# Nanobody replacements at a helical surface of a GatB domain protein

The nanobody covered a largely helical surface of its target, the Transamidase GatB domain protein. Aspartates and glutamates were plentiful there, set among aliphatic and aromatic side chains and a few basic ones. All structures and binding effects described here were computed, not measured.

Target sequence: MTIKERLNNDIKEAMRAKEKELLTTLRLITAAVKQVEVDERIEVDDERMLVILDKMSKQRKESIAQYEKANRDDLVAQEQFELDVLKNYLPEPLSAVEIEKMINTAITETGATKMADMGKVMALLKPNLQGRADMAQVSALIKAKLN

Starting nanobody: EVQLVESGGGLVQAGGSLRLFCAASGFNFKFYAMAWLRQAPGKRREWVADISSFGSTKYADSVKDRFTISRDNAKNTVSLQMNSLKPEDTAIYFCARLPANYIRYGNIIPEDNTYWGQGTQVTVSS

Computed backbone of the complex, before any changes:
């Protein structure tokens, strides 16, 4: 079952159970998916879905940090609920040890020795890391290993 | 039509163990934080433990290291493993679904949009 199919089933269930807050959040996800499909003229598959969900999750984390600074606990709680819903569609996060092992393997398999090789390393890693790791942190770790 | 049905309560001697279960229906269980509350005779209902939709747990200080909350999203159940029970743990235990955007202040859970069941009695004899 694809992530899109799971999302649609969860929407139907939320409608039947009249779960307003959950339904609103699930519909934010479908709206984001539809926007990507229109803008890029594609049909979103699971790989692209993980990119969308990861971006939405990062936006919620940033909002939480801002609302915490403003002492708006009510808005933090709302954003945290949305973040938790998004996480339901993401795979389990990888540990730091697993991420480092995958980085080392990718560097070896690509033969990467310098920063010009970064794109090749990232391209090999992205399908297996998307939605399971912070790709900015992964990029920083690769940079450290390549000089 | 949120329904929460607690079970597994009973009489147990101090130092013993019990496992409570909560069967949930009428809502999309996997998206909600769940909690165990308890109410001793003549006292206010108090928070015992909660678990987020993805498994993150928190415990009241009085039960930390003795109680374990867990959930099974495939079976729509929440459980509470209670070890090293004390007479002070005697109470009616309630399973609760927390609001979508709840804020917990200390050991108080807001009553608005919190649902709980009928409870199950736990009695710990000395």
């Amino acid at each position: 079952m694809t992530i899109k199919e799971r999302l649609n089933n969860d929407i139907k269930e939320a409608m039947r159970a009249k779960e307003k807050e959950l339904l609103t959040t699930l519909r934010l996800i479908t709206a984001a998916v539809k926007q990507v499909e229109v803008d890029e003229r594609i049909e979103v598959d699971d790989e692209r879905m993980l990119v969308i969900l990861d971006k939405m999750s990062k936006q919620r984390k940033e909002s939480i940090a801002q609302y915490e600074k403003a002492n708006r606990d009510d808005l933090v709680a709302q954003e945290q609920f949305e973040l938790d819903v998004l996480k339901n569609y993401l795979p389990e996060p990888l540990s730091a040890v697993e991420i480092e092992k995958m980085i080392n393997t990718a560097i070896t398999e690509t033969g990467a020795t310098k920063m010009a090789d970064m794109g090749k390393v990232m391209a090999l890693l992205k399908p297996n890391l998307q939605g399971r790791a912070d790709m900015a942190q992964v990029s920083a770790l690769i940079k450290a290993k390549l000089n | 039509e949120v329904q929460l049905v607690e079970s597994g309560g009973g009489l147990v001697q101090a130092g013993g163990s019990l496992r409570l279960f909560c069967a949930a229906s009428g809502f999309n269980f996997k998206f909600y934080a769940m909690a165990w509350l308890r109410q001793a005779p003549g006292k206010r209902r108090e928070w015992v433990a909660d678990i987020s939709s993805f498994g993150s747990t928190k415990y009241a200080d009085s039960v930390k290291d003795r109680f374990t909350i867990s959930r099974d999203n495939a079976k729509n159940t929440v459980s509470l493993q209670m070890n090293s029970l004390k007479p002070e743990d005697t109470a009616i235990y309630f399973c609760a679904r927390l609001p979508a955007n709840y804020i917990r202040y200390g050991n108080i859970i807001p009553e608005d949009n919190t649902y709980w069941g009928q409870g199950t009695q736990v009695t710990v004899s000395s």

Numbering ran sequentially along each chain, without an antibody scheme. The binder's first loop, CDR1, lay against target D10, E13, E19, L22, V85, N88 and Y89. CDR2 met target D84 and K87, while CDR3 covered target E21, D73, D74, A77 and F81. Each variant was built on and compared with the baseline, meaning the best design up to that point.

## N to G at position 28 and K to E at position 30

Predicted binding was weaker with this CDR1 pair. Binder N28 had rested against target E13 and L22, with a backbone hydrogen bond to E19. Binder K30, though close to the like charge of target R6, had formed a salt bridge with D10 and a backbone hydrogen bond to N88.

The variant could not be placed reliably, so its contacts were unknown. Glycine removed a packing side chain, and glutamate would have faced acidic target D10; either could have contributed.

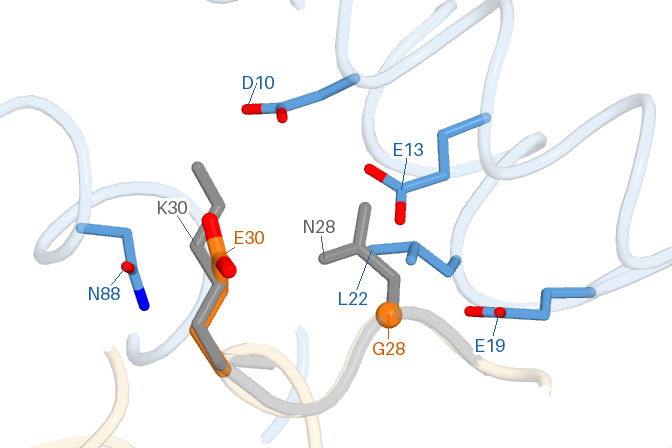
N to G at position 28 and K to E at position 30, laid onto the earlier design's pose, with old side chains gray, new ones orange and target D10, E13, E19, L22 and N88 blue. In every panel, a dashed line is a polar contact in that particular model; the text goes by what most predictions agree on, which may be fewer bonds.

## N to E at position 28 and F to Y at position 54

These replacements were computed to be unfavorable, and no dependable pose emerged. Glutamate would have brought negative charge to where binder N28 met target E13 and E19. Tyrosine added a hydroxyl to the CDR2 ring that had lain against target D84 and K87. Their effects could not be separated.

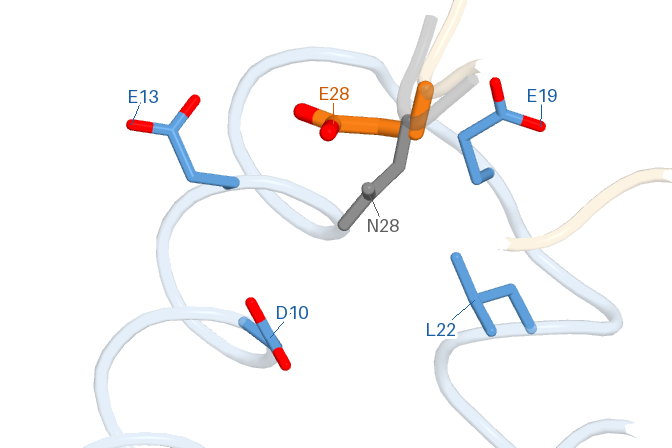
N to E at position 28, with target D10, E13, E19 and L22.

## N to S at position 28 and S to R at position 56

The modelled interaction got stronger, and this variant became the baseline. Binder S28 gave up asparagine's packing against target E13 and L22, but kept the backbone hydrogen bond to E19 and gained further hydrogen bonding to it. In CDR2, S56 had made no lasting contact, whereas R56 formed a salt bridge with target D84, despite lying near positively charged K87. Binder F54 lost its packing against target D84.

The new polar contacts with target carboxylates plausibly outweighed the lost packing, although neither replacement could be credited alone.

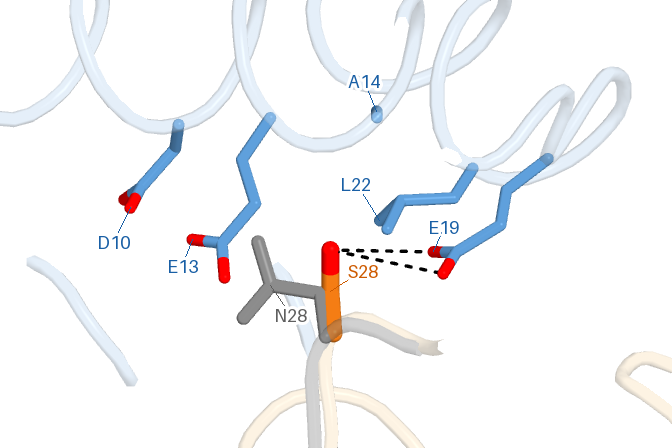
N to S at position 28, with target D10, E13, A14, E19 and L22.

## A to P at position 100

This CDR3 replacement was predicted to stabilize the complex and was carried forward. Proline lay against target E21 and F81, just as alanine had, so no new partner explained the gain. Its ring may have fitted that surface more closely or restrained the loop in a suitable shape.

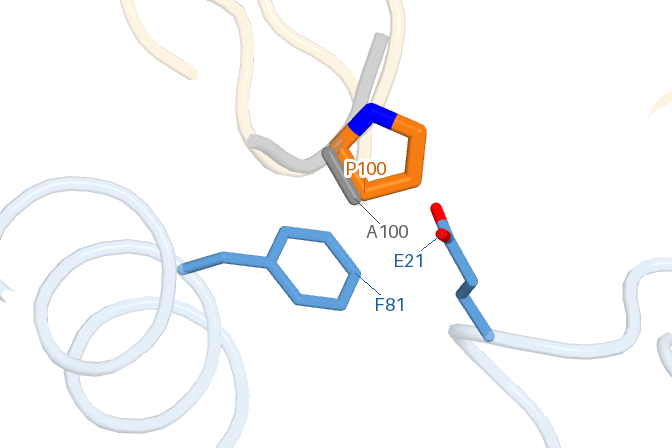
A to P at position 100, beside target E21 and F81.

## Y to R at position 32

Predicted binding was much weaker. Binder Y32, in CDR1, had both packed against and hydrogen-bonded to target E19. Arginine kept the packing and formed a salt bridge instead, so the contacts did not account for the large loss. Perhaps the charge pairing failed to repay the cost of ordering a flexible side chain and stripping away its water.

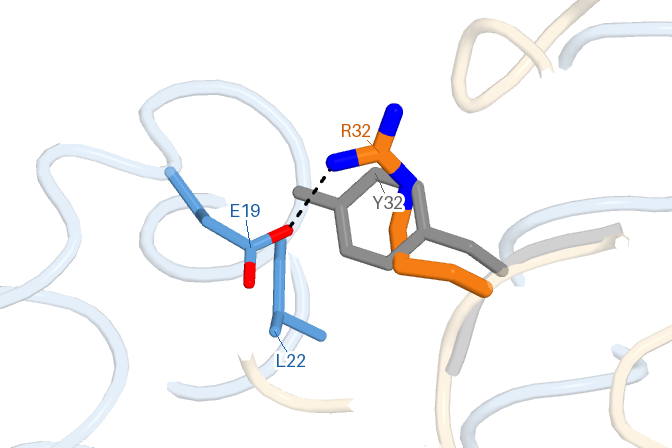
Y to R at position 32, beside target E19 and L22.

## S to N at position 53

The modelled interaction got weaker with this CDR2 replacement. Serine had only grazed target D84, while asparagine packed against it and hydrogen-bonded to its backbone. The added contacts left the result unexplained, though accommodating the larger side chain may have strained the loop.

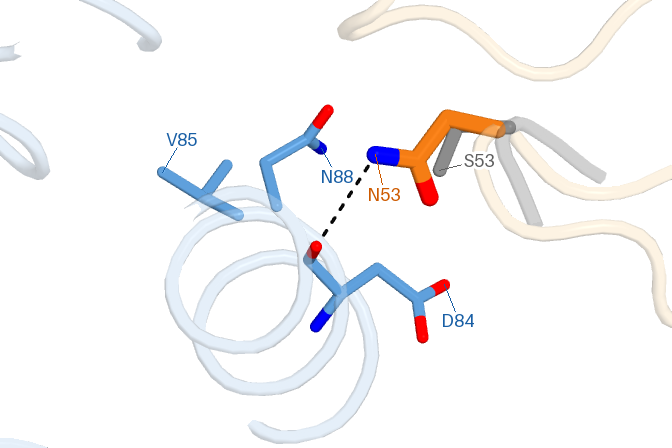
S to N at position 53, with target D84, V85 and N88.

## S to T at position 28 and R to S at position 56

Together, these replacements were predicted to destabilize the complex. Binder T28 preserved serine's hydrogen bonding to target E19 and added packing against E13. At binder position 56, serine lost the salt bridge to target D84 and made no steady contact in its place. That loss seemed the likelier cause, and the baseline kept S28 and R56.

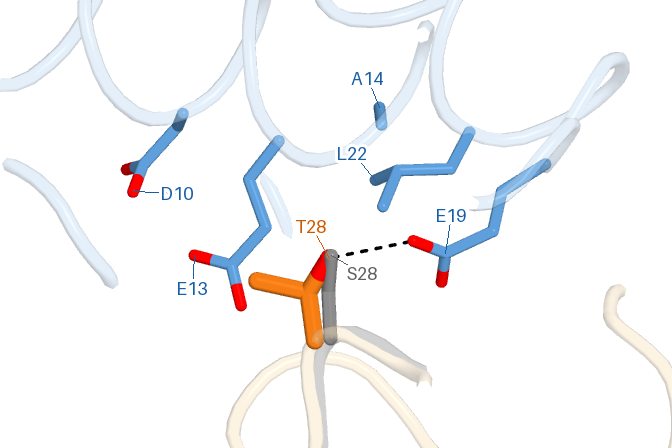
S to T at position 28, with target D10, E13, A14, E19 and L22.

## S to R at position 28

Arginine here was computed to be strongly unfavorable. Serine had hydrogen-bonded to target E19, but the variant gave no trustworthy pose for comparison. Nearby acidic residues were evidently not enough to favor arginine, possibly because its long side chain did not fit where CDR1 approached the target.

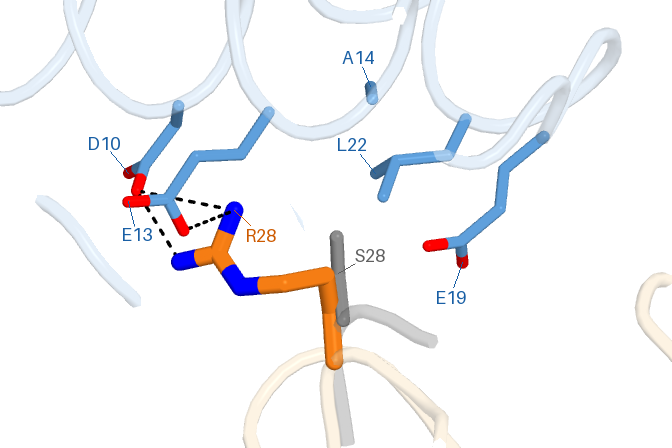
S to R at position 28, with target D10, E13, A14, E19 and L22.

## R to D at position 56 and P to L at position 100

Predicted binding was weaker for this pair. Binder L100 retained contact with target E21 and F81 and reached L22, while binder N101 gained a hydrogen bond to target Q78. Binder D56, however, lost the salt bridge to target D84 and found no steady partner. The charge reversal, the loss of proline's rigidity, or both may have outweighed the added CDR3 contacts.

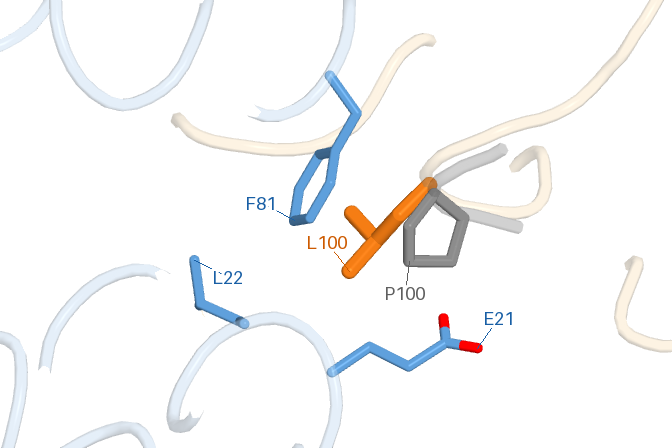
P to L at position 100, with target E21, L22 and F81.

## Y to F at position 32 and N to V at position 101

The modelled interaction was essentially unchanged, and the baseline was retained. Binder F32 still lay against target E19 but lacked the hydroxyl to hydrogen-bond with it. Binder V101 kept asparagine's contact with target A77 and added Q78.

Elsewhere, binder S28 shifted its hydrogen bonding from target E19 to E13, and binder R97 gained a salt bridge with target E19. Gains and losses may have cancelled, suggesting that the tyrosine hydroxyl was dispensable in this setting.

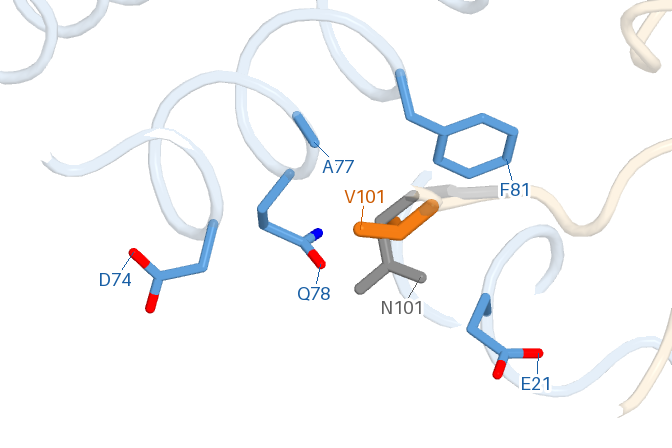
N to V at position 101, with target E21, D74, A77, Q78 and F81.

## Y to D at position 32

This replacement was predicted to destabilize the complex greatly, and the binder's placement became uncertain. Aspartate removed the ring that had rested on target E19 and would have set a negative charge beside that carboxylate. Since arginine had also fared badly while the phenylalanine variant held level, loss of the aromatic ring was a plausible common cause.

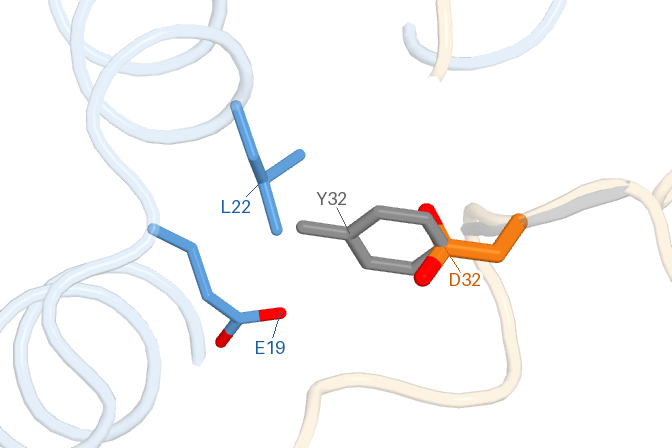
Y to D at position 32, laid onto the earlier design's pose, with target E19 and L22.

## F to Y at position 31 and F to E at position 54

The modelled interaction got much weaker, leaving no reliable pose. Binder F31 had nestled among target D10, L22, V85, N88 and Y89, where an added hydroxyl might have lacked room or a partner. Binder F54 lay against target K87 and N88 in the baseline; glutamate would have exchanged that nonpolar surface for a charge near target D84. Either change could have been responsible.

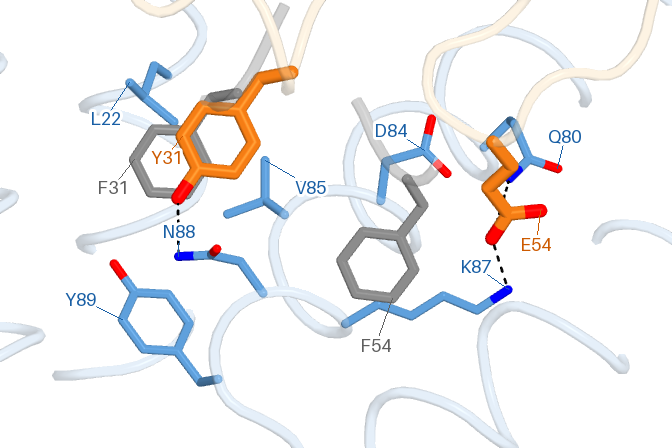
F to Y at position 31 and F to E at position 54, with target L22, D84, V85, K87, N88 and Y89.

## F to L at position 31 and Y to A at position 32

Predicted binding was far weaker without these neighboring CDR1 rings. The new contacts could not be assigned with confidence. Leucine may have filled the space among target L22, V85 and Y89 less well than phenylalanine, and alanine offered little to replace tyrosine's packing and hydrogen bond at target E19.

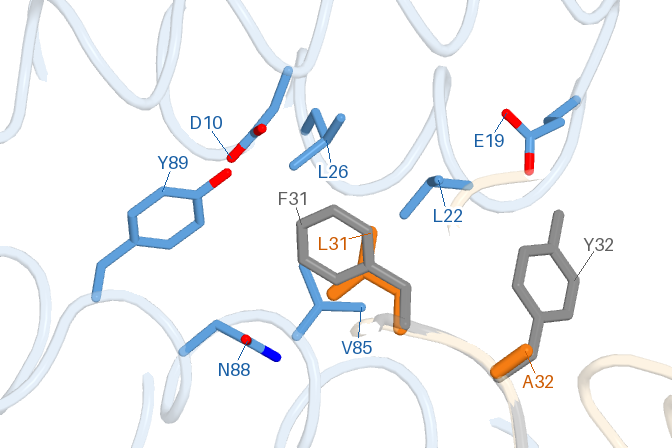
F to L at position 31 and Y to A at position 32, laid onto the earlier design's pose, with target D10, E19, L22, V85, N88 and Y89.

## S to I at position 28 and S to N at position 52

This combination was computed to be highly unfavorable and yielded no convincing pose. Isoleucine put nonpolar bulk where binder S28 had hydrogen-bonded to target E19. Asparagine enlarged binder residue 52, which had only brushed target D84. Lost hydrogen bonding and crowding were both possible explanations.

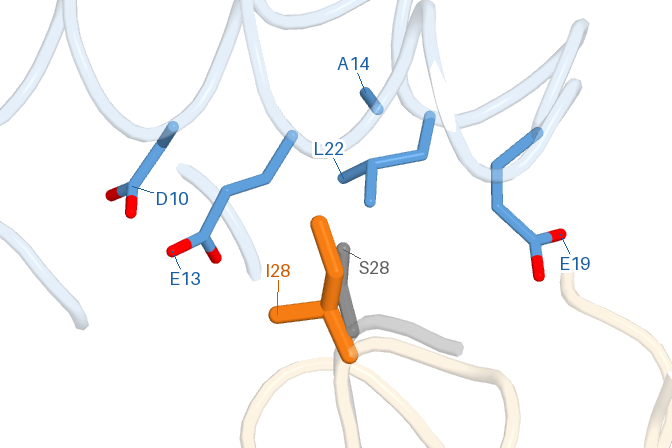
S to I at position 28, with target D10, E13, A14, E19 and L22.

## F to H at position 27 and S to R at position 53

The pair was predicted to destabilize the complex severely. Binder F27 had made only glancing contact with target E13, A17 and E19, as had binder S53 with target D84. These light contacts explained little, and the variant had no dependable pose. Histidine might have altered the shape of CDR1, or arginine might have crowded CDR2.

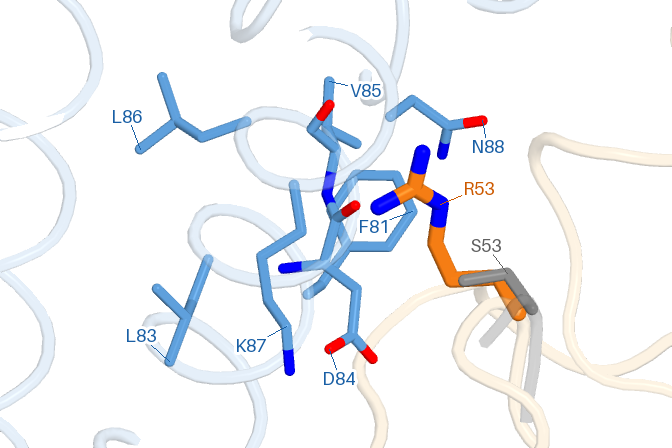
S to R at position 53, laid onto the earlier design's pose, with target F81, D84, V85, K87 and N88.

## S to D at position 28 and S to G at position 53

Predicted binding was much weaker, and the bound arrangement was unresolved. Aspartate would have faced target E19 with a like charge where serine had offered a hydrogen bond. Glycine may also have loosened CDR2 near target D84, so the loss could not be assigned to position 28 alone.

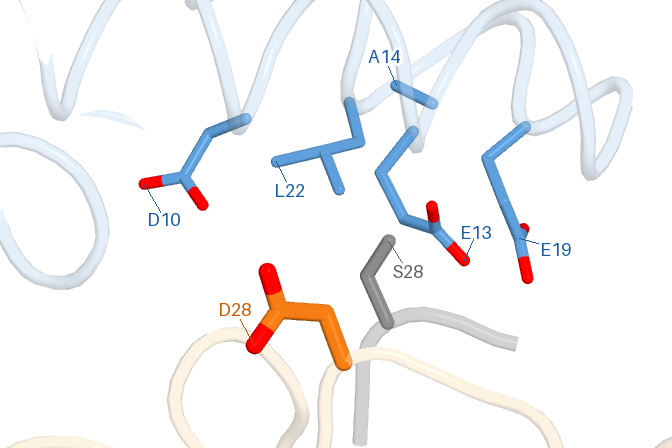
S to D at position 28, with target D10, E13, A14, E19 and L22.

## S to T at position 28 and F to L at position 54

These replacements were computed to be favorable, and both entered the baseline. Binder T28 maintained the hydrogen bonding to target E19 and added packing against E13. Binder L54 retained phenylalanine's contacts with target K87 and N88 and also packed against D84.

Both extended the packing while preserving existing contacts, which may have explained the gain. Threonine had earlier appeared in an unfavorable variant, but that one lacked the R56 salt bridge. Neither replacement was tested alone.

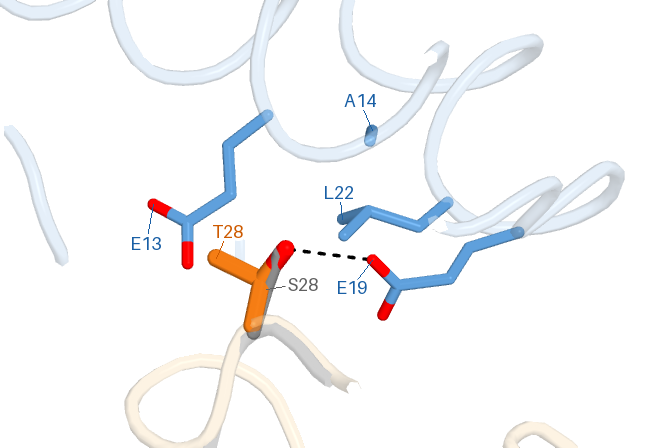
S to T at position 28, with target E13, A14, E19 and L22.

## The final design and what the predictions favored

The best design carried N to T at position 28, F to L at position 54, S to R at position 56 and A to P at position 100. Its predicted binding was much stronger than that of the starting nanobody, with moderate confidence in the modelled interface.

Final nanobody: EVQLVESGGGLVQAGGSLRLFCAASGFTFKFYAMAWLRQAPGKRREWVADISSLGRTKYADSVKDRFTISRDNAKNTVSLQMNSLKPEDTAIYFCARLPPNYIRYGNIIPEDNTYWGQGTQVTVSS

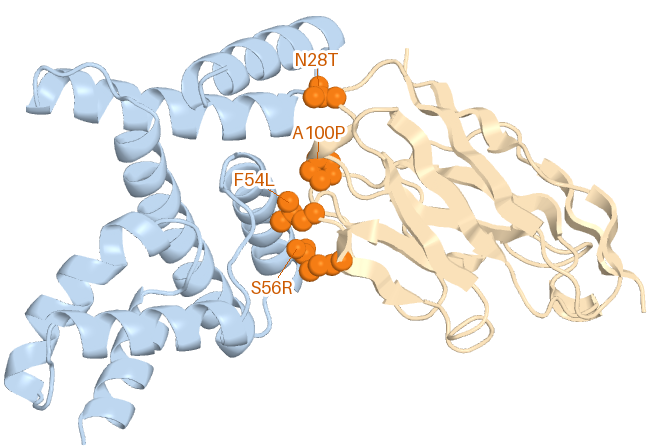
The whole final complex, with the target pale blue, the binder pale orange and side chains that differ from the start as orange spheres.

In CDR1, the predictions favored a small hydroxyl-bearing residue at position 28 to hydrogen-bond with target E19, and an aromatic ring at position 32 to lie against it. The best design also retained binder K30 opposite target D10 and binder F31 among target L22, V85 and Y89, although both were varied only in pairs. In CDR2, the favored combination placed leucine at position 54 against target D84, K87 and N88, arginine at position 56 in a salt bridge with target D84, and small serines at positions 52 and 53. In CDR3, proline was favored at position 100, against target E21 and F81.

The predictions argued against arginine at binder position 28, arginine or aspartate at 32, and asparagine at 53. Paired replacements also cautioned against acidic residues at 28, 30, 54 or 56, glycine or isoleucine at 28, and changes to F31. On this acidic surface, neither positive charge nor extra contact guaranteed stronger predicted binding; side chains also appeared to need the size and shape that suited their positions.